# Mutating a minibinder against ribosomal protein uS9

The surface that the binder covered on small ribosomal subunit protein uS9, from Euryarchaeota, consisted mainly of helices, bordered by loops and a little strand. It mixed hydrophobic and charged side chains.

Target sequence: MKTVQTTGKRKTAVARATVKKGSGNIYINNRALDTFEPELARLKIKEPIRLAGDVTEEIDIEVNVSGGGYMGQADASRTAIAKGLIEWTEDEELYKKFKEYDESLTKSDMRRKESKKPGGRGARKKRQKSYR

Starting binder, 67 residues: GSAEAYRRRKQKYYLARLEAAEDNPKAYRRILRKAFDAFDYLDAGGGDADDDDDDDEEARRRRRHHQ

Predicted complex (target, then binder):
């Protein structure tokens, strides 16, 4: 089953979004997004969801956020959700839509997953560079 | 008290502006961002509400790879 995990940060607030196949449910810290207070914060979090449109009806998004104040958490969650939607869909038009709307939604976001190549940087945990 | 009344009035002001800008995505985003920054200062001593810490670094690191 495909799942995507992304992160967003605002000051000391850190959010992790998990996107998976579902039926359009969105949760922040185990509470439905529609119950998130205050309304301004809720509207901020909804921005990427409204831009993504129909795709959000086939996924569930679960955000775990901590740190910062309510508004910082909302911004961190918003960024995590936007990044997760881009990675889930791999849709360049959605990416462009986010970028045109608010560049902060797509900062440090996905590059084309097709050209992802983590090679060239092996994990050398053993026998690393010895201190001689 | 009067701090709560001020905050409630400012929220009502921004919500009204957001509703009026619903057909203009750029204005909506800008108003929402300004409202968010204003309330971040009032709500939790978050310091500068202006952005750009770790996210900017992450984007530059990734983009730099192709330059």
């Amino acid at each position: 089953m495909k799942t995507v995990q992304t992160t967003g940060k605002r000051k000391t607030a850190v959010a992790r979004a998990t996107v998976k196949k579902g039926s359009g449910n969105i949760y922040i810290n185990n509470r439905a997004l529609d119950t998130f207070e205050p309304e301004l914060a809720r509207l901020k979090i909804k921005e990427p969801i409204r831009l993504a449109g129909d795709v959000t009806e086939e996924i569930d998004i679960e955000v775990n956020v901590s740190g910062g104040g309510y508004m910082g958490q909302a911004d961190a969650s918003r960024t995590a959700i936007a990044k997760g939607l881009i990675e889930w869909t791999e849709d360049e038009e959605l990416y462009k839509k986010f970028k045109e709307y608010d560049e902060s939604l797509t900062k440090s976001d996905m590059r084309r997953k097709e050209s992802k190549k983590p090679g060239g940087r092996g994990a050398r945990k053993k026998r690393q560079k010895s201190y001689r | 008290g009067s701090a709560e009344a001020y905050r409630r009035r400012k929220q009502k002001y921004y919500l009204a502006r957001l509703e009026a800008a619903e057909d203009n995505p750029k204005a909506y985003r800008r108003i929402l961002r300004k409202a968010f920054d204003a309330f971040d200062y009032l709500d939790a001593g978050g310091g500068d509400a202006d952005d750009d810490d770790d996210d900017d670094e992450e984007a530059r690191r990734r983009r730099r790879h192709h330059q």

Nothing was measured at the bench: structures and outcomes alike came from a prediction model. Each mutant was made from, and compared with, the incumbent, meaning the best design so far. All mutations were in the binder.

## Mutant 1: L18I, L32G, A49R and D52S

L18 lay in helix 1, L32 in helix 2, and A49 and D52 in a loop. Their contacts were unknown because the starting binder could not be placed reliably. I'd call this set a predicted loser, and it was dropped. The mutant had no reliable placement either, so contacts offered no explanation.

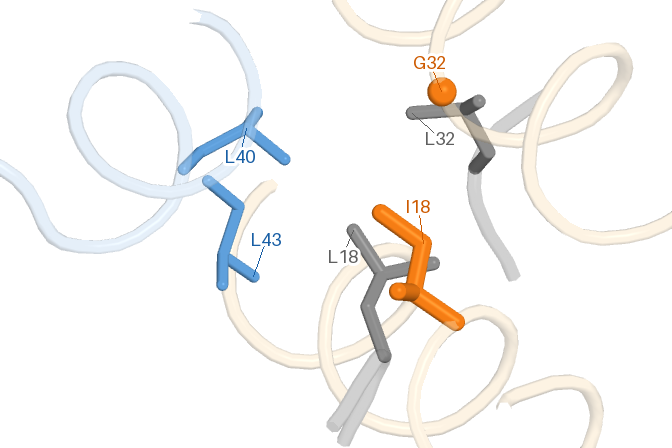
L32G and L18I near target L40 and L43, with old side chains gray, new ones orange and target residues blue. Throughout, dashed lines are the polar contacts of just the one model drawn; the description keeps to bonds found in a majority of the models.

## Mutant 2: R33H, A35G, D43E and A44E

These helix 2 residues likewise had no assignable contacts. With the mutations introduced, predicted binding improved, and the mutant became the incumbent.

A defined interface appeared. H33 packed against target K44 and D102 and hydrogen-bonded to E47, while E43 rested on target Y70. G35 grazed target L40, and E44 grazed K11. Removing a positive charge and adding a negative one plausibly suited these lysines, although this comparison could not divide the credit.

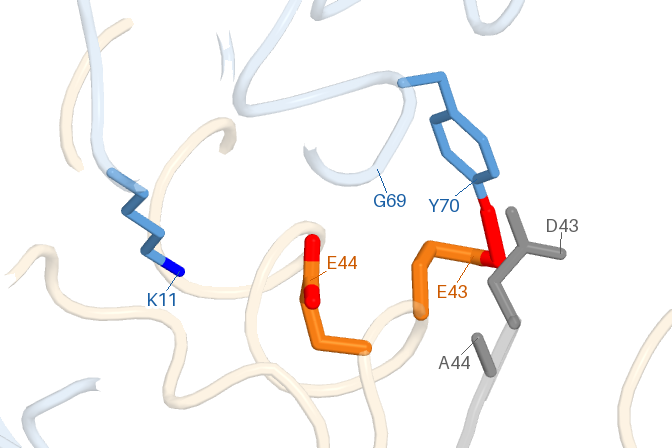
D43E and A44E beside target K11, G69 and Y70.

## Mutant 3: D51E and D53E

Neither loop aspartate touched the target consistently. Per the model, lengthening them probably left recognition intact, and the incumbent stayed. The binder shifted, but the glutamates, carrying the same charge, found no lasting partners.

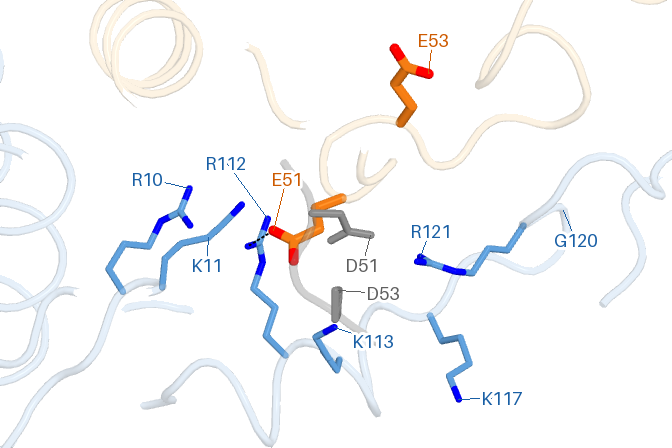
D51E and D53E with target residues including R10, K11, R112 and K113.

## Mutant 4: A49V, D51E, D53E and R61L

The three loop residues and R61, in helix 3, lacked stable contacts. The predicted consequence was preserved binding, and the set was not kept. The new side chains also stayed free. A shift brought binder L15 against target L40, without evident benefit.

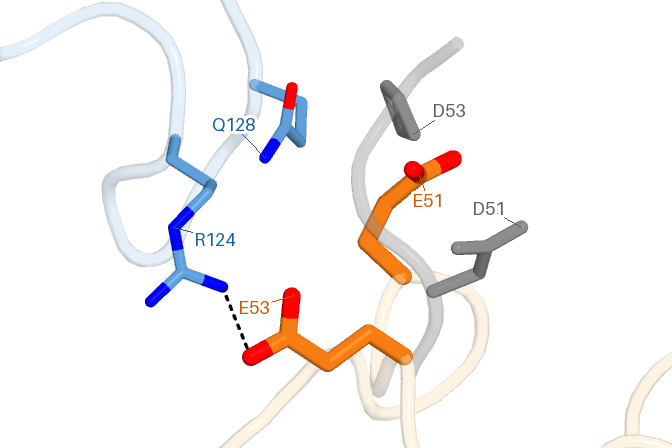
D51E and D53E with target R124 and Q128.

## Mutant 5: H33Y and D52Y

H33 lay against target K44 and D102 and bonded to E47, while D52 had no regular partner. I'd call the pair neutral for predicted binding, so the incumbent remained.

In a shifted pose, Y33 packed against target K44, E47 and D102 and hydrogen-bonded to E47, R78 and D102. Y52 stayed unengaged. Either polar ring seemed to suit position 33, and extra hydrogen bonds may only have repaid the cost of displacing water.

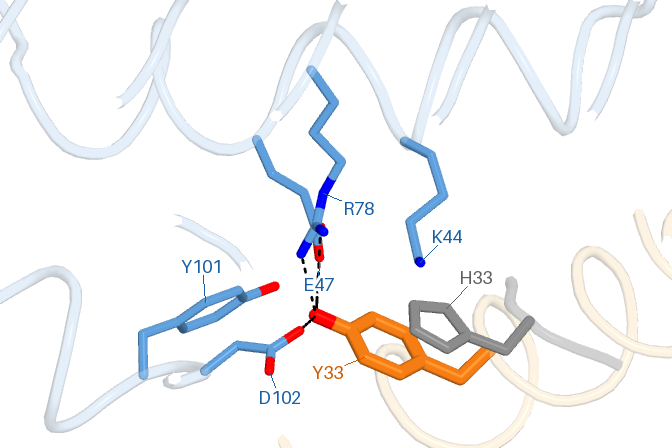
H33Y among target K44, E47, R78, Y101 and D102.

## Mutant 6: E43N

E43, in helix 2, rested on target Y70. With asparagine introduced, computed binding stayed about the same, and glutamate was retained. N43 still reached Y70 as the binder moved, suggesting that this contact did not require a charge.

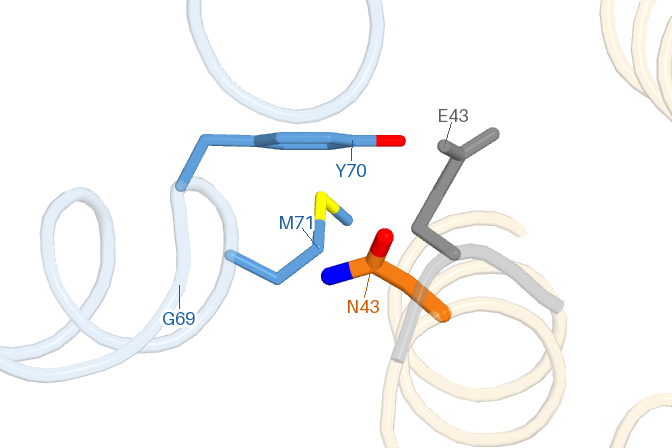
E43N beside target G69, Y70 and M71.

## Mutant 7: G46W

Loop residue G46 made no lasting contact. Per the model, tryptophan probably left recognition unchanged, and it was not adopted. The pose altered, but the large ring found no steady place on the target.

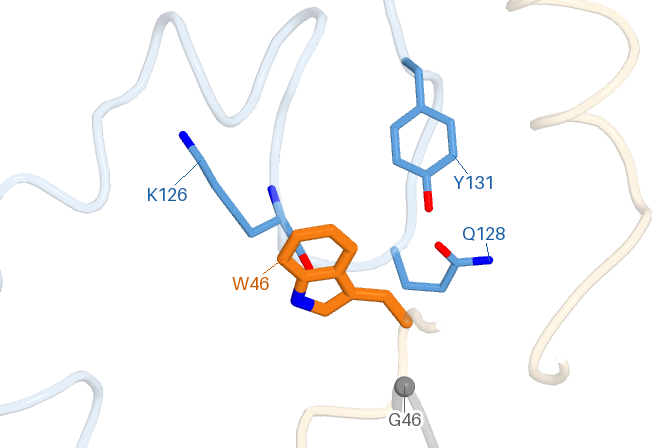
G46W with target K126, Q128 and Y131.

## Mutant 8: R60Q

R60, in helix 3, had no consistent target partner. The computed consequence was preserved binding, and the incumbent stood. Q60 stayed free despite a shift in pose, so this charge apparently mattered little.

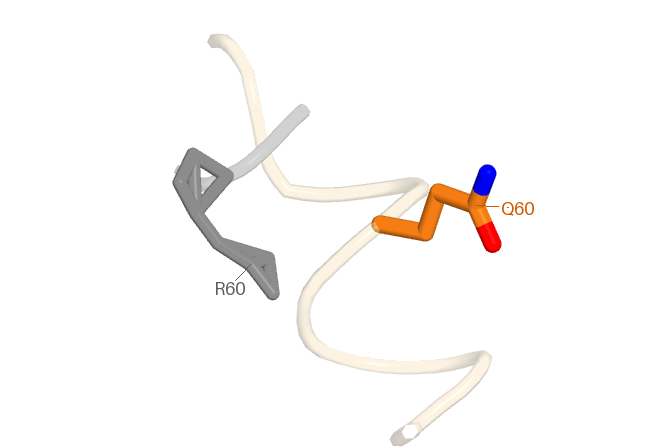
R60Q, with no target residue near enough to draw.

## Mutant 9: Y28H, F36T, D37F and A49I

In helix 2, Y28 hydrogen-bonded to target R50, and F36 packed among target A41, K44, M71, A74 and D75. D37 and loop residue A49 had no stable contacts. I'd call this combination a predicted loser, and it was discarded.

The binder could no longer be placed reliably. Replacing a well-surrounded phenyl ring with small, polar threonine was a likely cause, but the other mutations could have contributed.

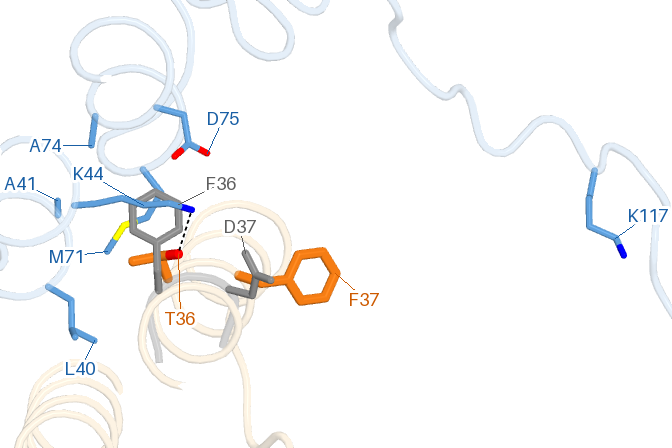
F36T and D37F with target residues including A41, K44, M71, A74 and D75.

## Mutant 10: D51E and R61L

Neither D51 in the loop nor R61 in helix 3 engaged the target steadily. With both replaced, predicted binding held level, and the incumbent stayed. The replacements gained no partners. Binder E43 slipped off target Y70, suggesting that this contact was dispensable at that stage.

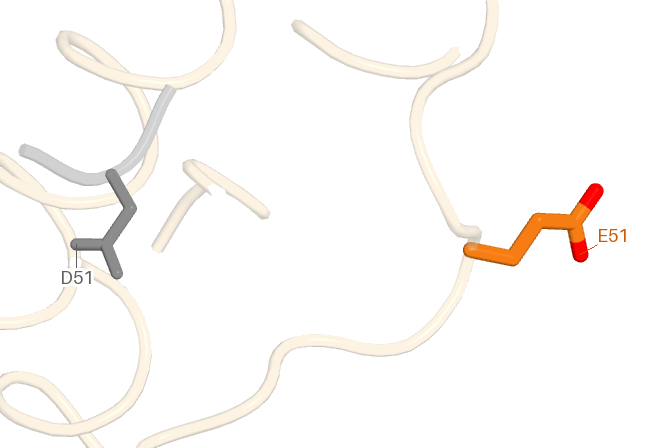
D51E, with no target residue close enough to show.

## Mutant 11: R61H

R61 had no persistent contact to lose. Per the model, histidine probably left recognition intact, and arginine was kept. The binder moved, but H61, like leucine before it, remained unengaged.

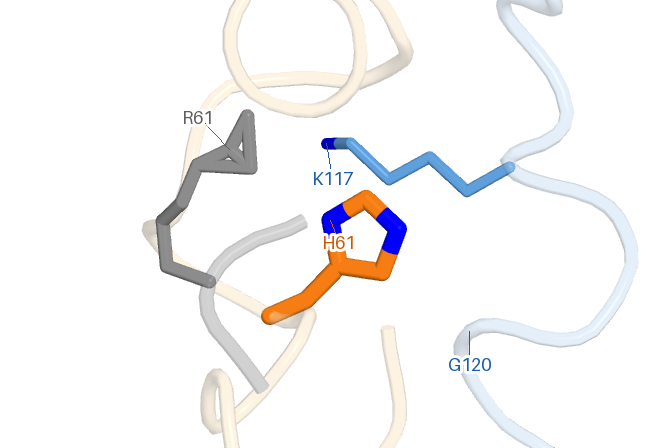
R61H with target K117 and G120.

## Mutant 12: F39M

F39, in helix 2, packed against target L40 and M71. The predicted consequence of this single mutation was greatly strengthened binding, and the mutant became the incumbent.

M39 touched the same two residues, while the binder resettled and its L15 met target L40. Flexible methionine probably fitted this hydrophobic patch better than a rigid ring. The L15 contact was unlikely to be the whole explanation, since mutant 4 had gained it without benefit.

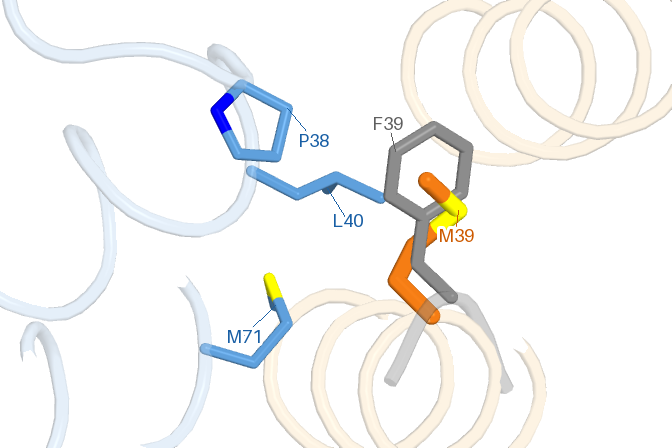
F39M beside target P38, L40 and M71.

## Mutant 13: H33R

H33 packed against target K44 and D102 and hydrogen-bonded to E47. I'd call restoring the original arginine a predicted loser, and histidine stayed.

The pose changed, and R33 only brushed target K44. A long, positive side chain probably sat less comfortably beside that lysine than a histidine or tyrosine ring did. This suggested that R33H had contributed to mutant 2's gain.

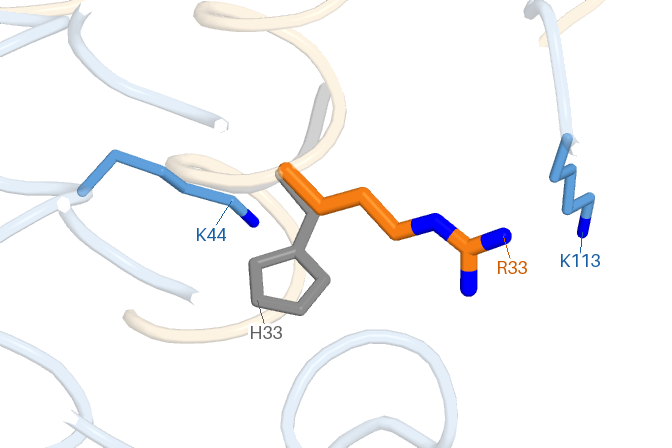
H33R with target K44 and K113.

## Mutant 14: E22L and A49V

Both were loop positions without lasting contacts. With the pair introduced, predicted binding improved, and both mutations were carried forward. Neither L22 nor V49 touched the target steadily, so contacts did not explain the gain. A49V had appeared in neutral mutant 4, but neither mutation was tested alone.

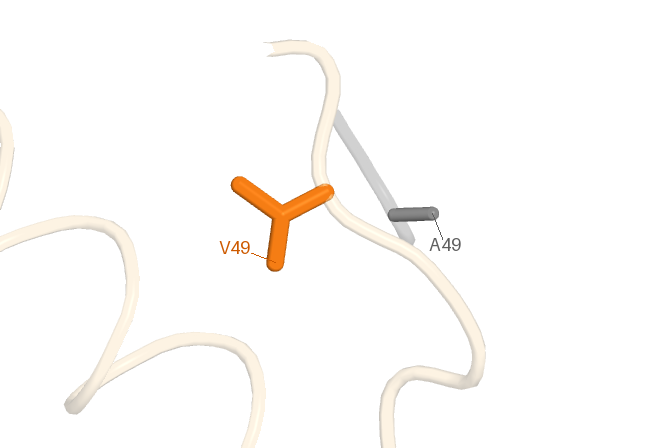
A49V, with no target residue within drawing range.

## Mutant 15: Q11S, R29Q, F36Y and D50F

Q11, in helix 1, hydrogen-bonded to the backbone of target E39 and L40 and packed against L40. In helix 2, R29 lay against target Y101 and bonded to its backbone, while F36 sat among target A41, K44, M71, A74 and D75. Loop residue D50 was free. Per the model, the set probably impaired recognition severely, and it was rejected.

In the shifted complex, S11 lost the backbone bonds and only skimmed target L40. Y36 kept target K44 and M71 and bonded to the M71 backbone, but lost A41, A74 and D75. Q29 preserved both Y101 interactions, and F50 found no partner. Serine may have been too short, and tyrosine's hydroxyl awkward in a snug site, but neither effect was isolated.

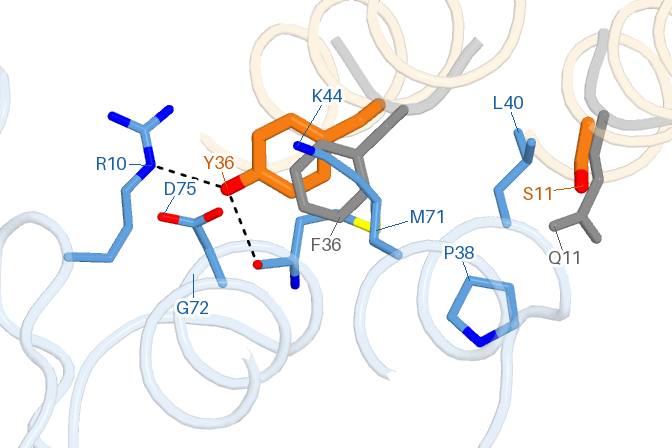
F36Y and Q11S with target residues including L40, K44, M71 and D75.

## Mutant 16: D54P

D54, at the start of helix 3, had no steady contact. The computed consequence was strengthened binding, and this mutant became the incumbent. The pose shifted, yet P54 gained no partner. Proline often suits the beginning of a helix and may have constrained the neighboring loop, although the contacts could not confirm this.

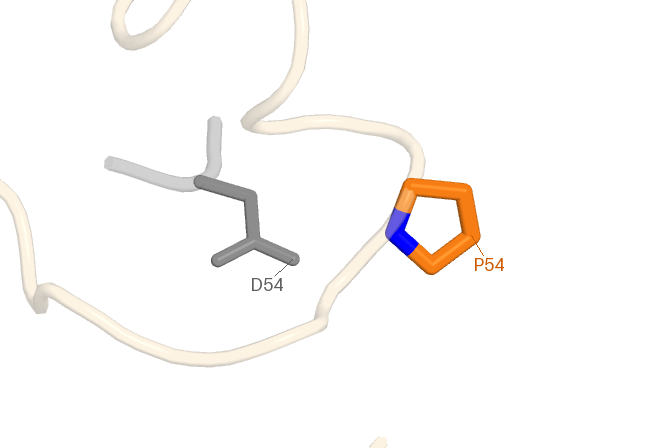
D54P, with no target residue near enough to appear.

## Mutant 17: D56E

D56, in helix 3, also lacked a regular partner. I'd call D56E neutral for predicted binding, and it was not kept. E56 retained the charge and remained unengaged.

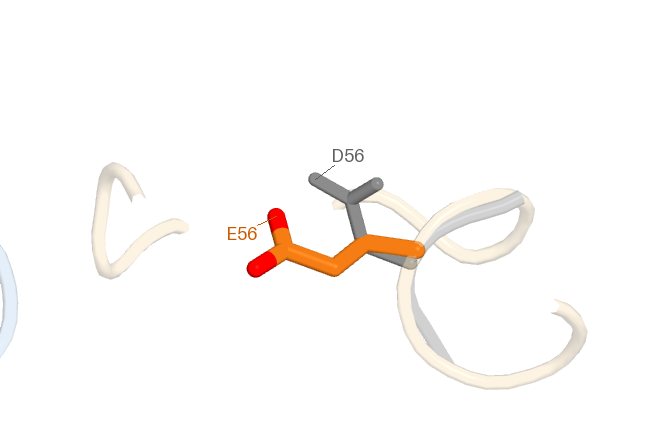
D56E, with no target residue close enough to draw.

## The final design

The best design was mutant 16, carrying E22L, R33H, A35G, F39M, D43E, A44E, A49V and D54P. It had a confidently modelled interface and far better predicted binding than the start.

Final sequence: GSAEAYRRRKQKYYLARLEAALDNPKAYRRILHKGFDAMDYLEEGGGDVDDDDPDDEEARRRRRHHQ

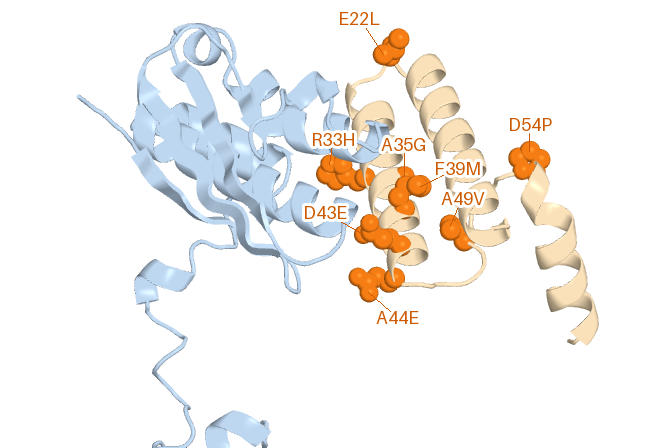
The final complex, with the target pale blue, the binder pale orange and side chains that differ from the start as orange spheres.

## What this target wants from a binder

The predictions favored a hydrophobic center supplied by binder helix 2: phenylalanine at 36 among target A41, K44, M71, A74 and D75, and flexible methionine at 39 against target L40 and M71. Binder L32 extended the packing to target L43, K44 and E47. From helix 1, Y14 and L15 covered target L40, while Q11 bonded to the backbone of target E39 and L40.

Polar residues completed the modelled interface. Position 33 favored histidine or tyrosine beside target K44, E47 and D102. Binder D40 formed salt bridges with target R10 and K11, and binder E44 with K11. E43 bonded to the backbone of target Y70 and M71, and R29 to that of Y101, although asparagine at 43 had been tolerated earlier and glutamine at 29 kept its contacts.

The predictions argued against arginine at 33 and phenylalanine at 39. Replacing Q11, L32 or F36 looked risky, though each was changed only alongside other residues. Mutations confined to the loops and helix 3 were mostly neutral, and the gains there came without direct contacts.